# Side chains at the interface of a DivIVA minibinder

The starting design was an 86-residue helical minibinder that lay against a DivIVA family protein from Fictibacillus, making most of its contacts through helix 3.

Target sequence: MKYFTVEEANQLIPVISKELEELQALQRSFAQFYDELERVKKSDNPPDDHFFQLESNLDLMEHEAQARIQAIHSLGVELKDIYDGLVDFPAIIDDEEVLLTWRQGEPTVVYYYPSHEYEAKSRALWN

Starting binder: SRRELREAQALYDELEDMVFEAVASDDVGEEMERLLRRIVEGIQELFARVDRLLAEDPDDPEIQRLLRVAQRLEMYFILLAARKLQ

Predicted structure:
């Protein structure tokens, strides 16, 4: 596990911010295309071209989202909340393990708290 | 086997319903946490089943389709529901 200084975390904010903005845009688009795909699956005899376009777009968005999530995680950063824009950096302050927390929109890391936060993970994020 | 594929497809259908329920709900309490953990565990089981099916017949188009829709459901869950886990 990598431990960050505040300075190291702050240097990564521009990169993480870009990935997060792209993920949030993907989040919105993915929801729209996924909901439409489900509607089309329930209709009788959907047009083949429309169904194919929806699936192709979802496949592209899925691969892009996975790549961006992996890019964040490969930095050793914990992506806590895509929707609210929260990211945690493992750190050590005064010999204690803490998480430096950055909230989207802030120019620097401002908060930290003791390291014991539960983190949900899926197979796709780590494979 | 065809039975194992049908069972995995049934698991996918169940998980899809659960994910849509989680996405649609504004609840953030203990009951929602249990639902989200069941989804995580179910998705892990689904991929384990798909992996076994692929080991037997990696080019089967129905197994390949199940892999695609499982990956899509997982991404939907990650993007739209997993933020509710703590």
């Amino acid at each position: 596990m990598k431990y960050f200084t505040v300075e190291e975390a702050n240097q990564l904010i521009p990169v993480i911010s870009k990935e997060l903005e792209e993920l949030q845009a993907l989040q919105r688009s993915f929801a729209q295309f996924y909901d439409e795909l489900e509607r089309v699956k329930k209709s009788d005899n959907p047009p083949d071209d429309h169904f194919f376009q929806l699936e192709s777009n979802l496949d592209l968005m899925e691969h892009e989202a996975q790549a961006r999530i992996q890019a964040i995680h490969s930095l050793g950063v914990e992506l806590k909340d895509i929707y609210d824009g929260l990211v945690d950096f493992p750190a050590i302050i005064d010999d204690e393990e803490v998480l430096l927390t950055w909230r989207q929109g802030e120019p620097t890391v401002v908060y930290y708290y003791p390291s014991h936060e539960y983190e949900a993970k899926s197979r796709a994020l780590w494979n | 086997s065809r039975r194992e594929l049908r069972e995995a497809q049934a698991l996918y259908d169940e998980l899809e319903d659960m994910v849509f329920e989680a996405v649609a709900s504004d609840d953030v309490g203990e009951e929602m946490e249990r639902l989200l953990r069941r989804i995580v565990e179910g998705i892990q089981e689904l991929f384990a089943r798909v992996d076994r099916l692929l080991a037997e017949d990696p080019d089967d188009p129905e197994i390949q389709r199940l892999l695609r829709v499982a990956q899509r459901l997982e991404m939907y869950f990650i993007l739209l529901a997993a933020r509710k886990l703590q």

Along helix 3, binder residues M75, Y76 and L79 gathered around target F30, while binder R72 reached the target's acidic E55 and D59. From helix 1, binder E16 and F20 met target Y34 and E38.

Every structure and binding outcome here comes from computation, not experiment. Changes always refer to the binder, and each variant was compared with its parent, the best design up to that point.

## The rim at target Y34 and the surface around F30

The first variant was E16R/E74D. Binder E16 hydrogen-bonded to target Y34 but sat near the like charge of target E38, while binder E74 had no steady contact. With both changes applied, binding was predicted to weaken. The variant could not be placed reliably, so no contacts explain why arginine, a plausible partner for an acid, failed to help in this pairing.

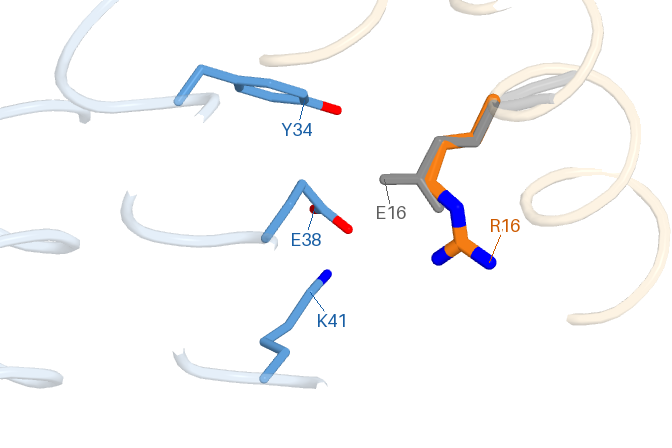
E16R laid onto the parent's pose near target Y34, E38 and K41, with the old side chain gray, the new one orange and target residues blue. The close-ups each come from a single predicted structure, whose polar contacts are dashed; the text goes by what most predictions agree on, which may be fewer bonds.

M75F replaced a methionine that rested against target F30, E62, A65 and Q66. For predicted binding, the change was harmful. No dependable pose emerged; a rigid ring probably fitted poorly where a flexible chain had threaded between neighbours.

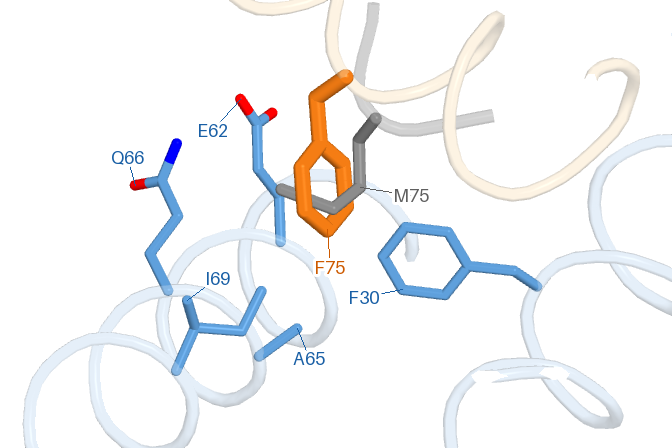
M75F with target F30, E62, A65, Q66 and I69.

L80I altered a leucine lying against target Q27 and A31. It left computed affinity about the same, and the parent was retained. Isoleucine met the same residues, suggesting that this spot was indifferent to where the side chain branched.

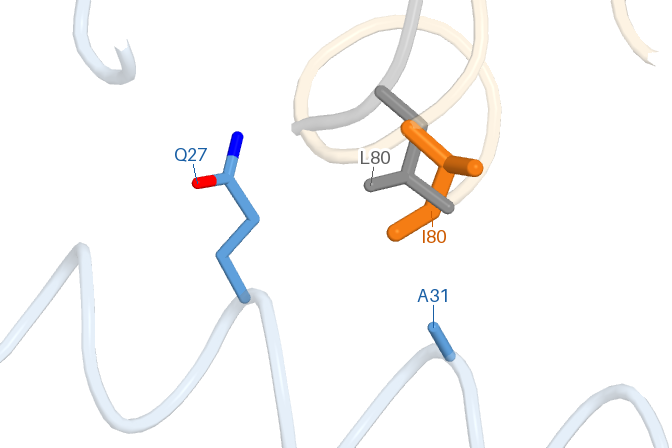
L80I beside target Q27 and A31.

L73Y enlarged a residue that only grazed target Y34. In the predictions, it appeared to compromise binding. The binder's placement became uncertain, perhaps because there was too little room for the ring.

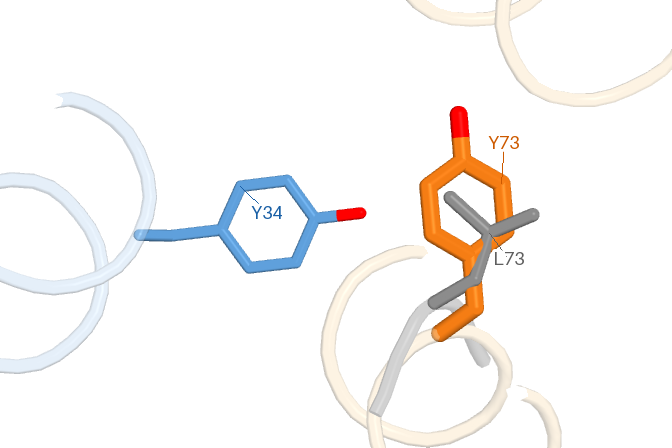
L73Y laid onto the parent's pose beside target Y34.

Y12F/L80N changed a tyrosine that brushed target Y34 and K41, along with the leucine against target Q27 and A31. In the presence of this pair, modelled binding appeared enhanced, and the variant became the parent. Binder F12 had no steady contact, and N80 only skimmed the leucine's former partners. However, the pose shifted, bringing binder M75 onto target I69 and binder R83 onto target D81. That reseating may explain the gain, though neither change was tested alone.

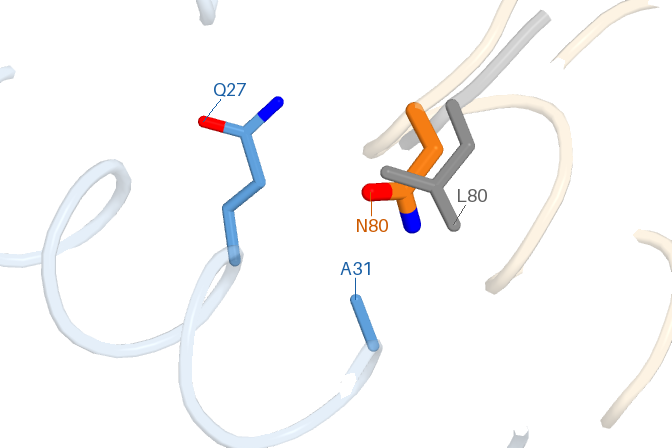
L80N beside target Q27 and A31.

## The acidic patch and the periphery

In R72H/A82V, the old arginine lay against target F30, Y34 and L58 and formed salt bridges with E55 and D59, while the alanine just reached target L125. Following these changes, the binder was expected to bind more weakly. Binder H72 hydrogen-bonded to target D59 and E62, and binder V82 settled against target L125, but the salt bridges disappeared and binder M75 lost target I69. A shorter, mostly neutral histidine probably could not replace arginine's reach and charge, although the valine may also have mattered.

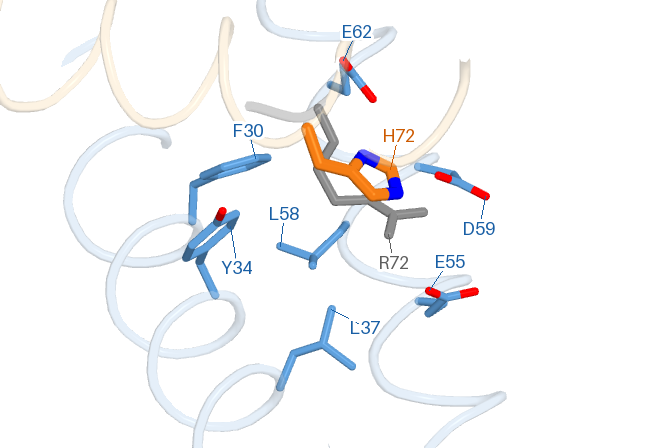
R72H among target F30, Y34, E55, L58, D59 and E62.

E16F/R72K changed the same arginine, together with the glutamate that bonded to target Y34 and, in this parent, formed a salt bridge with target K41. With the pair applied, binding was predicted to weaken greatly. No reliable pose remained. Phenylalanine cannot make glutamate's polar bonds, and lysine keeps arginine's charge without its broad hydrogen-bonding group, so either could have been responsible.

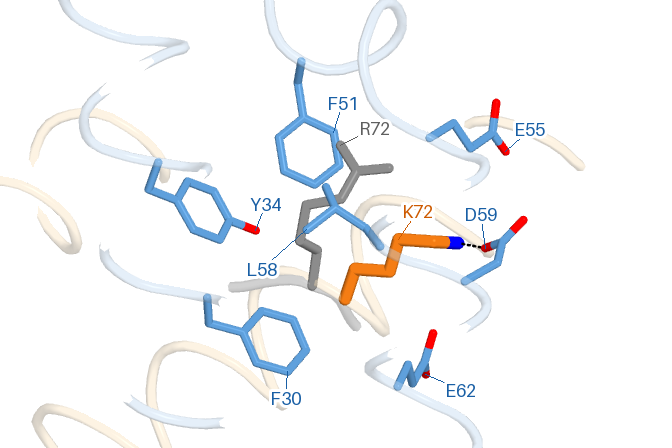
R72K among target F30, Y34, E55, L58 and D59.

E33D shortened a helix 2 residue in marginal contact with target K121. For predicted binding, it was essentially inconsequential and was not kept. Binder D33 made no steady contact, while binder R72 gained packing against target E55 and binder M75 lost target I69. The position seemed too peripheral to matter much.

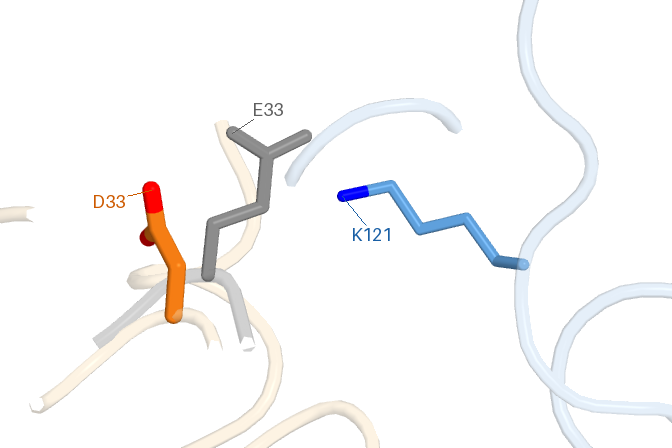
E33D near target K121.

## The central surface from target Q27 to E38

Y76V removed a ring that lay across target F30, A31 and Y34 and hydrogen-bonded to D35. It lowered computed affinity sharply. The variant had no convincing placement, plausibly because valine could neither cover that surface nor supply the hydroxyl.

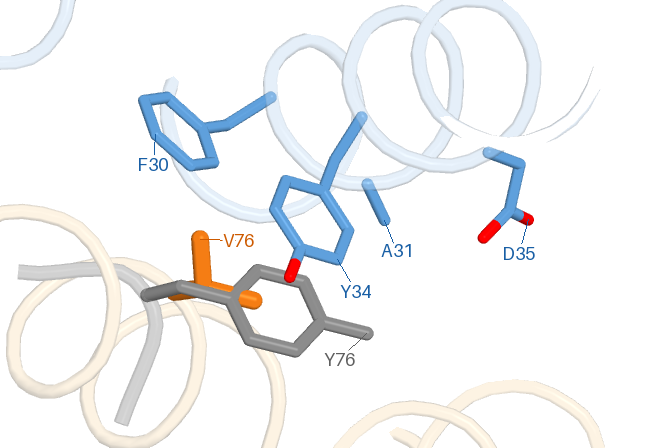
Y76V with target F30, A31, Y34 and D35.

L79R replaced a leucine that pressed against target Q27 and F30, with a backbone hydrogen bond to Q27. In the modelling, it appeared to impair binding. No pose could be trusted, but a long, charged side chain was probably ill suited to this largely nonpolar spot.

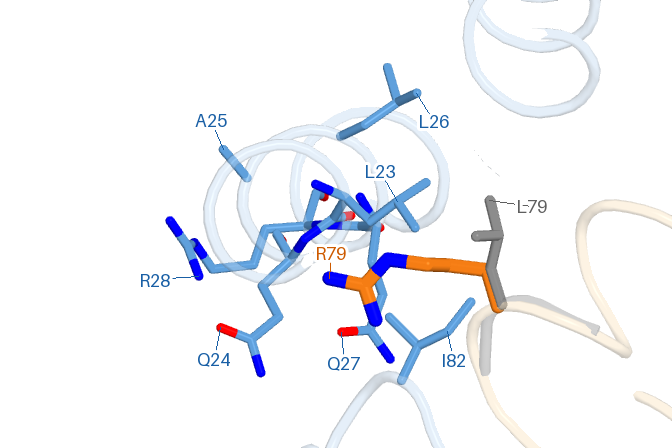
L79R laid onto the parent's pose near target L23, Q27 and I82.

E16N/F20A changed the glutamate that bonded to target Y34 and K41 while sitting near E38, and a phenylalanine resting on target Y34 and E38. With both present, predicted binding appeared enhanced, and this variant became the parent. Binder N16 hydrogen-bonded to both target Y34 and E38, binder A20 had no steady contact, and binder R72 gained packing against target E55. Turning a repulsion into a hydrogen bond may have outweighed the lost salt bridge, though removing the ring could also have contributed.

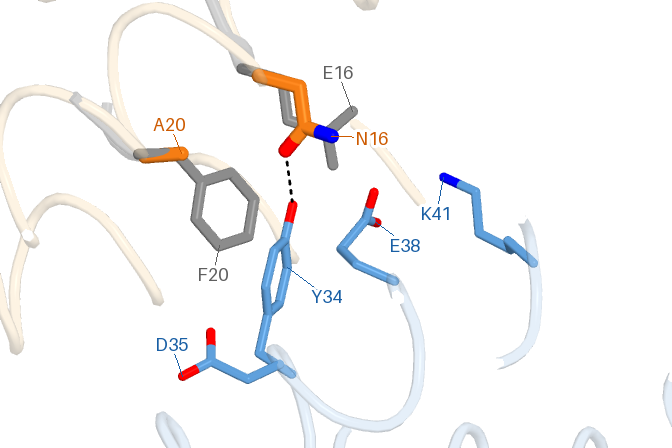
E16N/F20A with target Y34, D35, E38 and K41.

L73V/L79G trimmed two leucines, the first grazing target Y34 and the second seated on target Q27 and F30. Afterwards, the binder was predicted to bind far more weakly. Binder V73 still grazed target Y34, but binder G79 scarcely reached target Q27 and Y83. The pose shifted, and binder M75 lost target A65 and Q66. New contacts, from binder F47 and D51 to target R123 and from binder R68 to target D59, evidently did not compensate. The missing side chain at position 79 was the likelier cause, although it was not isolated.

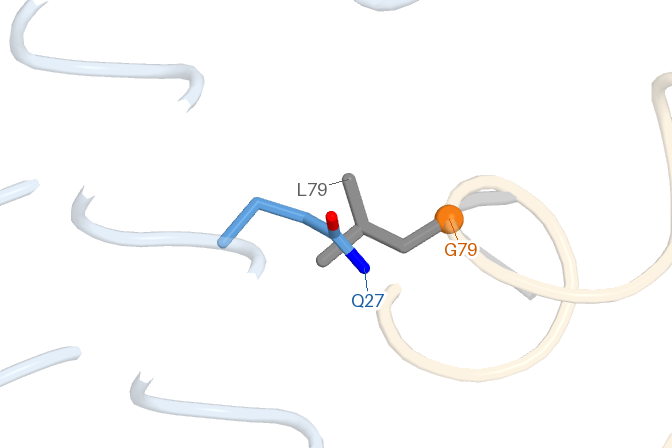
L79G near target Q27, with the parent laid onto the new pose.

## The flanks of binder helix 3

R65Y replaced an arginine that formed a salt bridge with target E55. When it was applied, binding was expected to strengthen, and the change was carried forward. Binder Y65 both hydrogen-bonded to target E55 and lay against it, while binder R68 gained salt bridges to target E55 and D59. The likely benefit was added packing, with a neighbouring arginine taking over the charge pairing.

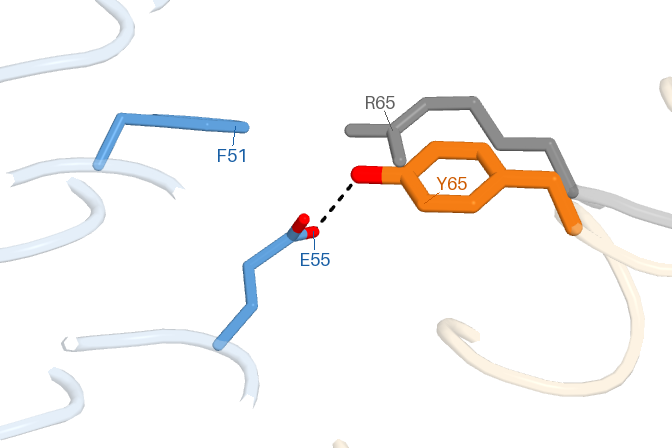
R65Y beside target F51 and E55.

R83G removed a side chain that leaned on target D81. For computed binding, this was beneficial, and the variant became the parent. Binder G83 only brushed target K80, D81 and K121, but binder L79 now reached target I82 and binder N80 closed onto target Q27. Shedding bulk may have let this end of the helix sit closer.

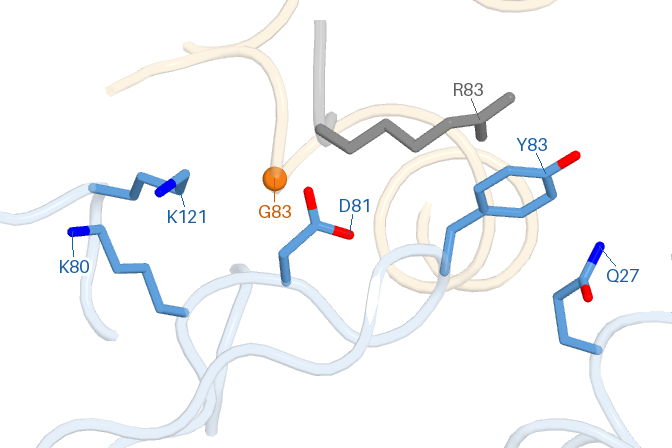
R83G with target Q27, K80, D81, Y83 and K121.

## The middle of the helix 3 contact face

L79I rearranged the leucine now nestled among target L23, Q27, F30 and I82. It lowered predicted affinity greatly. Binder I79 retained only target Q27, and binder N80 lost its packing there. Isoleucine branches nearer the backbone and apparently could not fill the same space. Together with the arginine and glycine variants, this suggested that the site required leucine's shape as well as its nonpolar character.

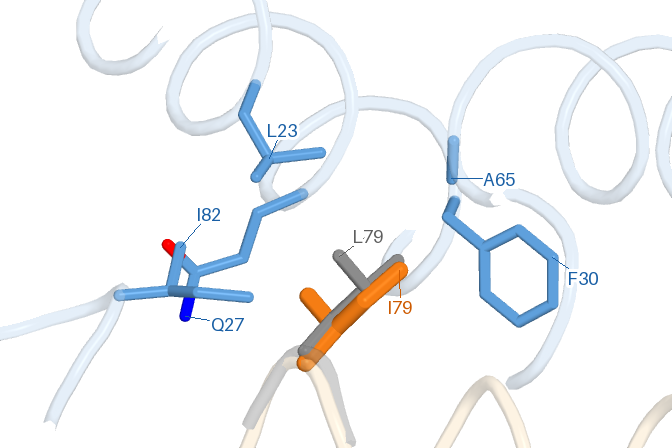
L79I among target L23, Q27, F30, A65 and I82.

R72F/L73V replaced the arginine that lay along target Y34, L37 and L58 and paired with E55 and D59, plus the leucine grazing target Y34. In the predictions, the pair appeared to compromise binding severely. No credible pose was found. Loss of positive charge beside the acidic patch was a plausible cause, but the valine's share remained unknown.

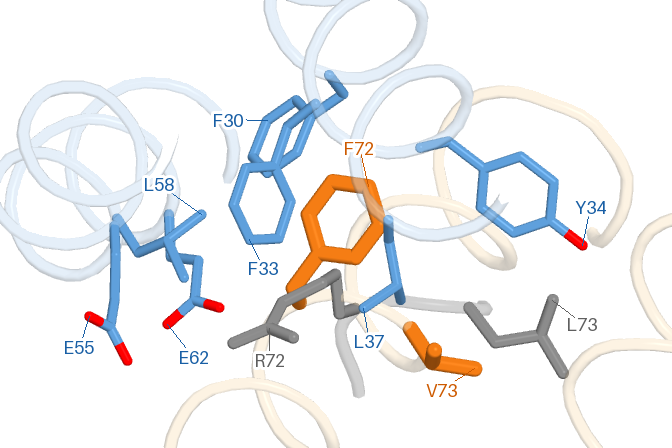
R72F/L73V with target F30, Y34, L37, E55, L58 and E62.

## The interface as a whole

The best design was the variant that added R83G. It carried Y12F/E16N/F20A/R65Y/L80N/R83G, had a confidently modelled interface, and was predicted to bind far better than the start.

Final binder: SRRELREAQALFDELNDMVAEAVASDDVGEEMERLLRRIVEGIQELFARVDRLLAEDPDDPEIQYLLRVAQRLEMYFILNAAGKLQ

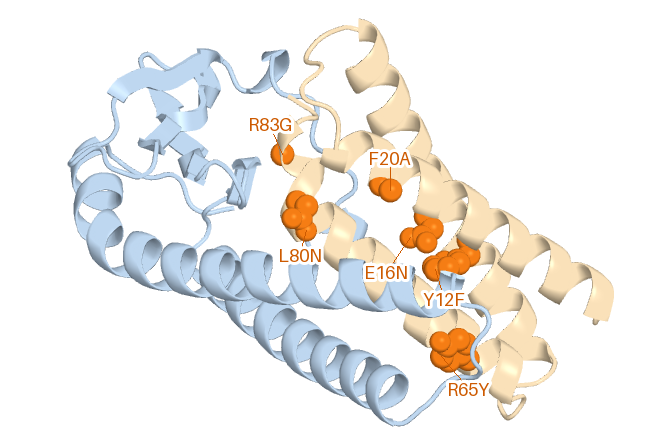
The final complex, with the target pale blue, the binder pale orange and side chains that differ from the start as orange spheres.

The predictions favored a closely fitted core around target F30: a flexible methionine at binder position 75, a tyrosine at 76 that also reached target D35, and a leucine at 79. At the target's acidic E55 and D59, they favored arginines at binder positions 68 and 72, supported by tyrosine at 65. Every variant replacing binder R72 fared worse, although each carried a second change.

At the edges, the favored design placed neutral, polar asparagines at binder position 16, facing target Y34 and E38, and at binder position 80, facing target Q27, though both arrived in paired changes. It also had small residues at binder positions 20 and 83. The predictions argued against aromatic bulk at binder positions 73 and 75, a short side chain at 76, and charge or altered branching at 79.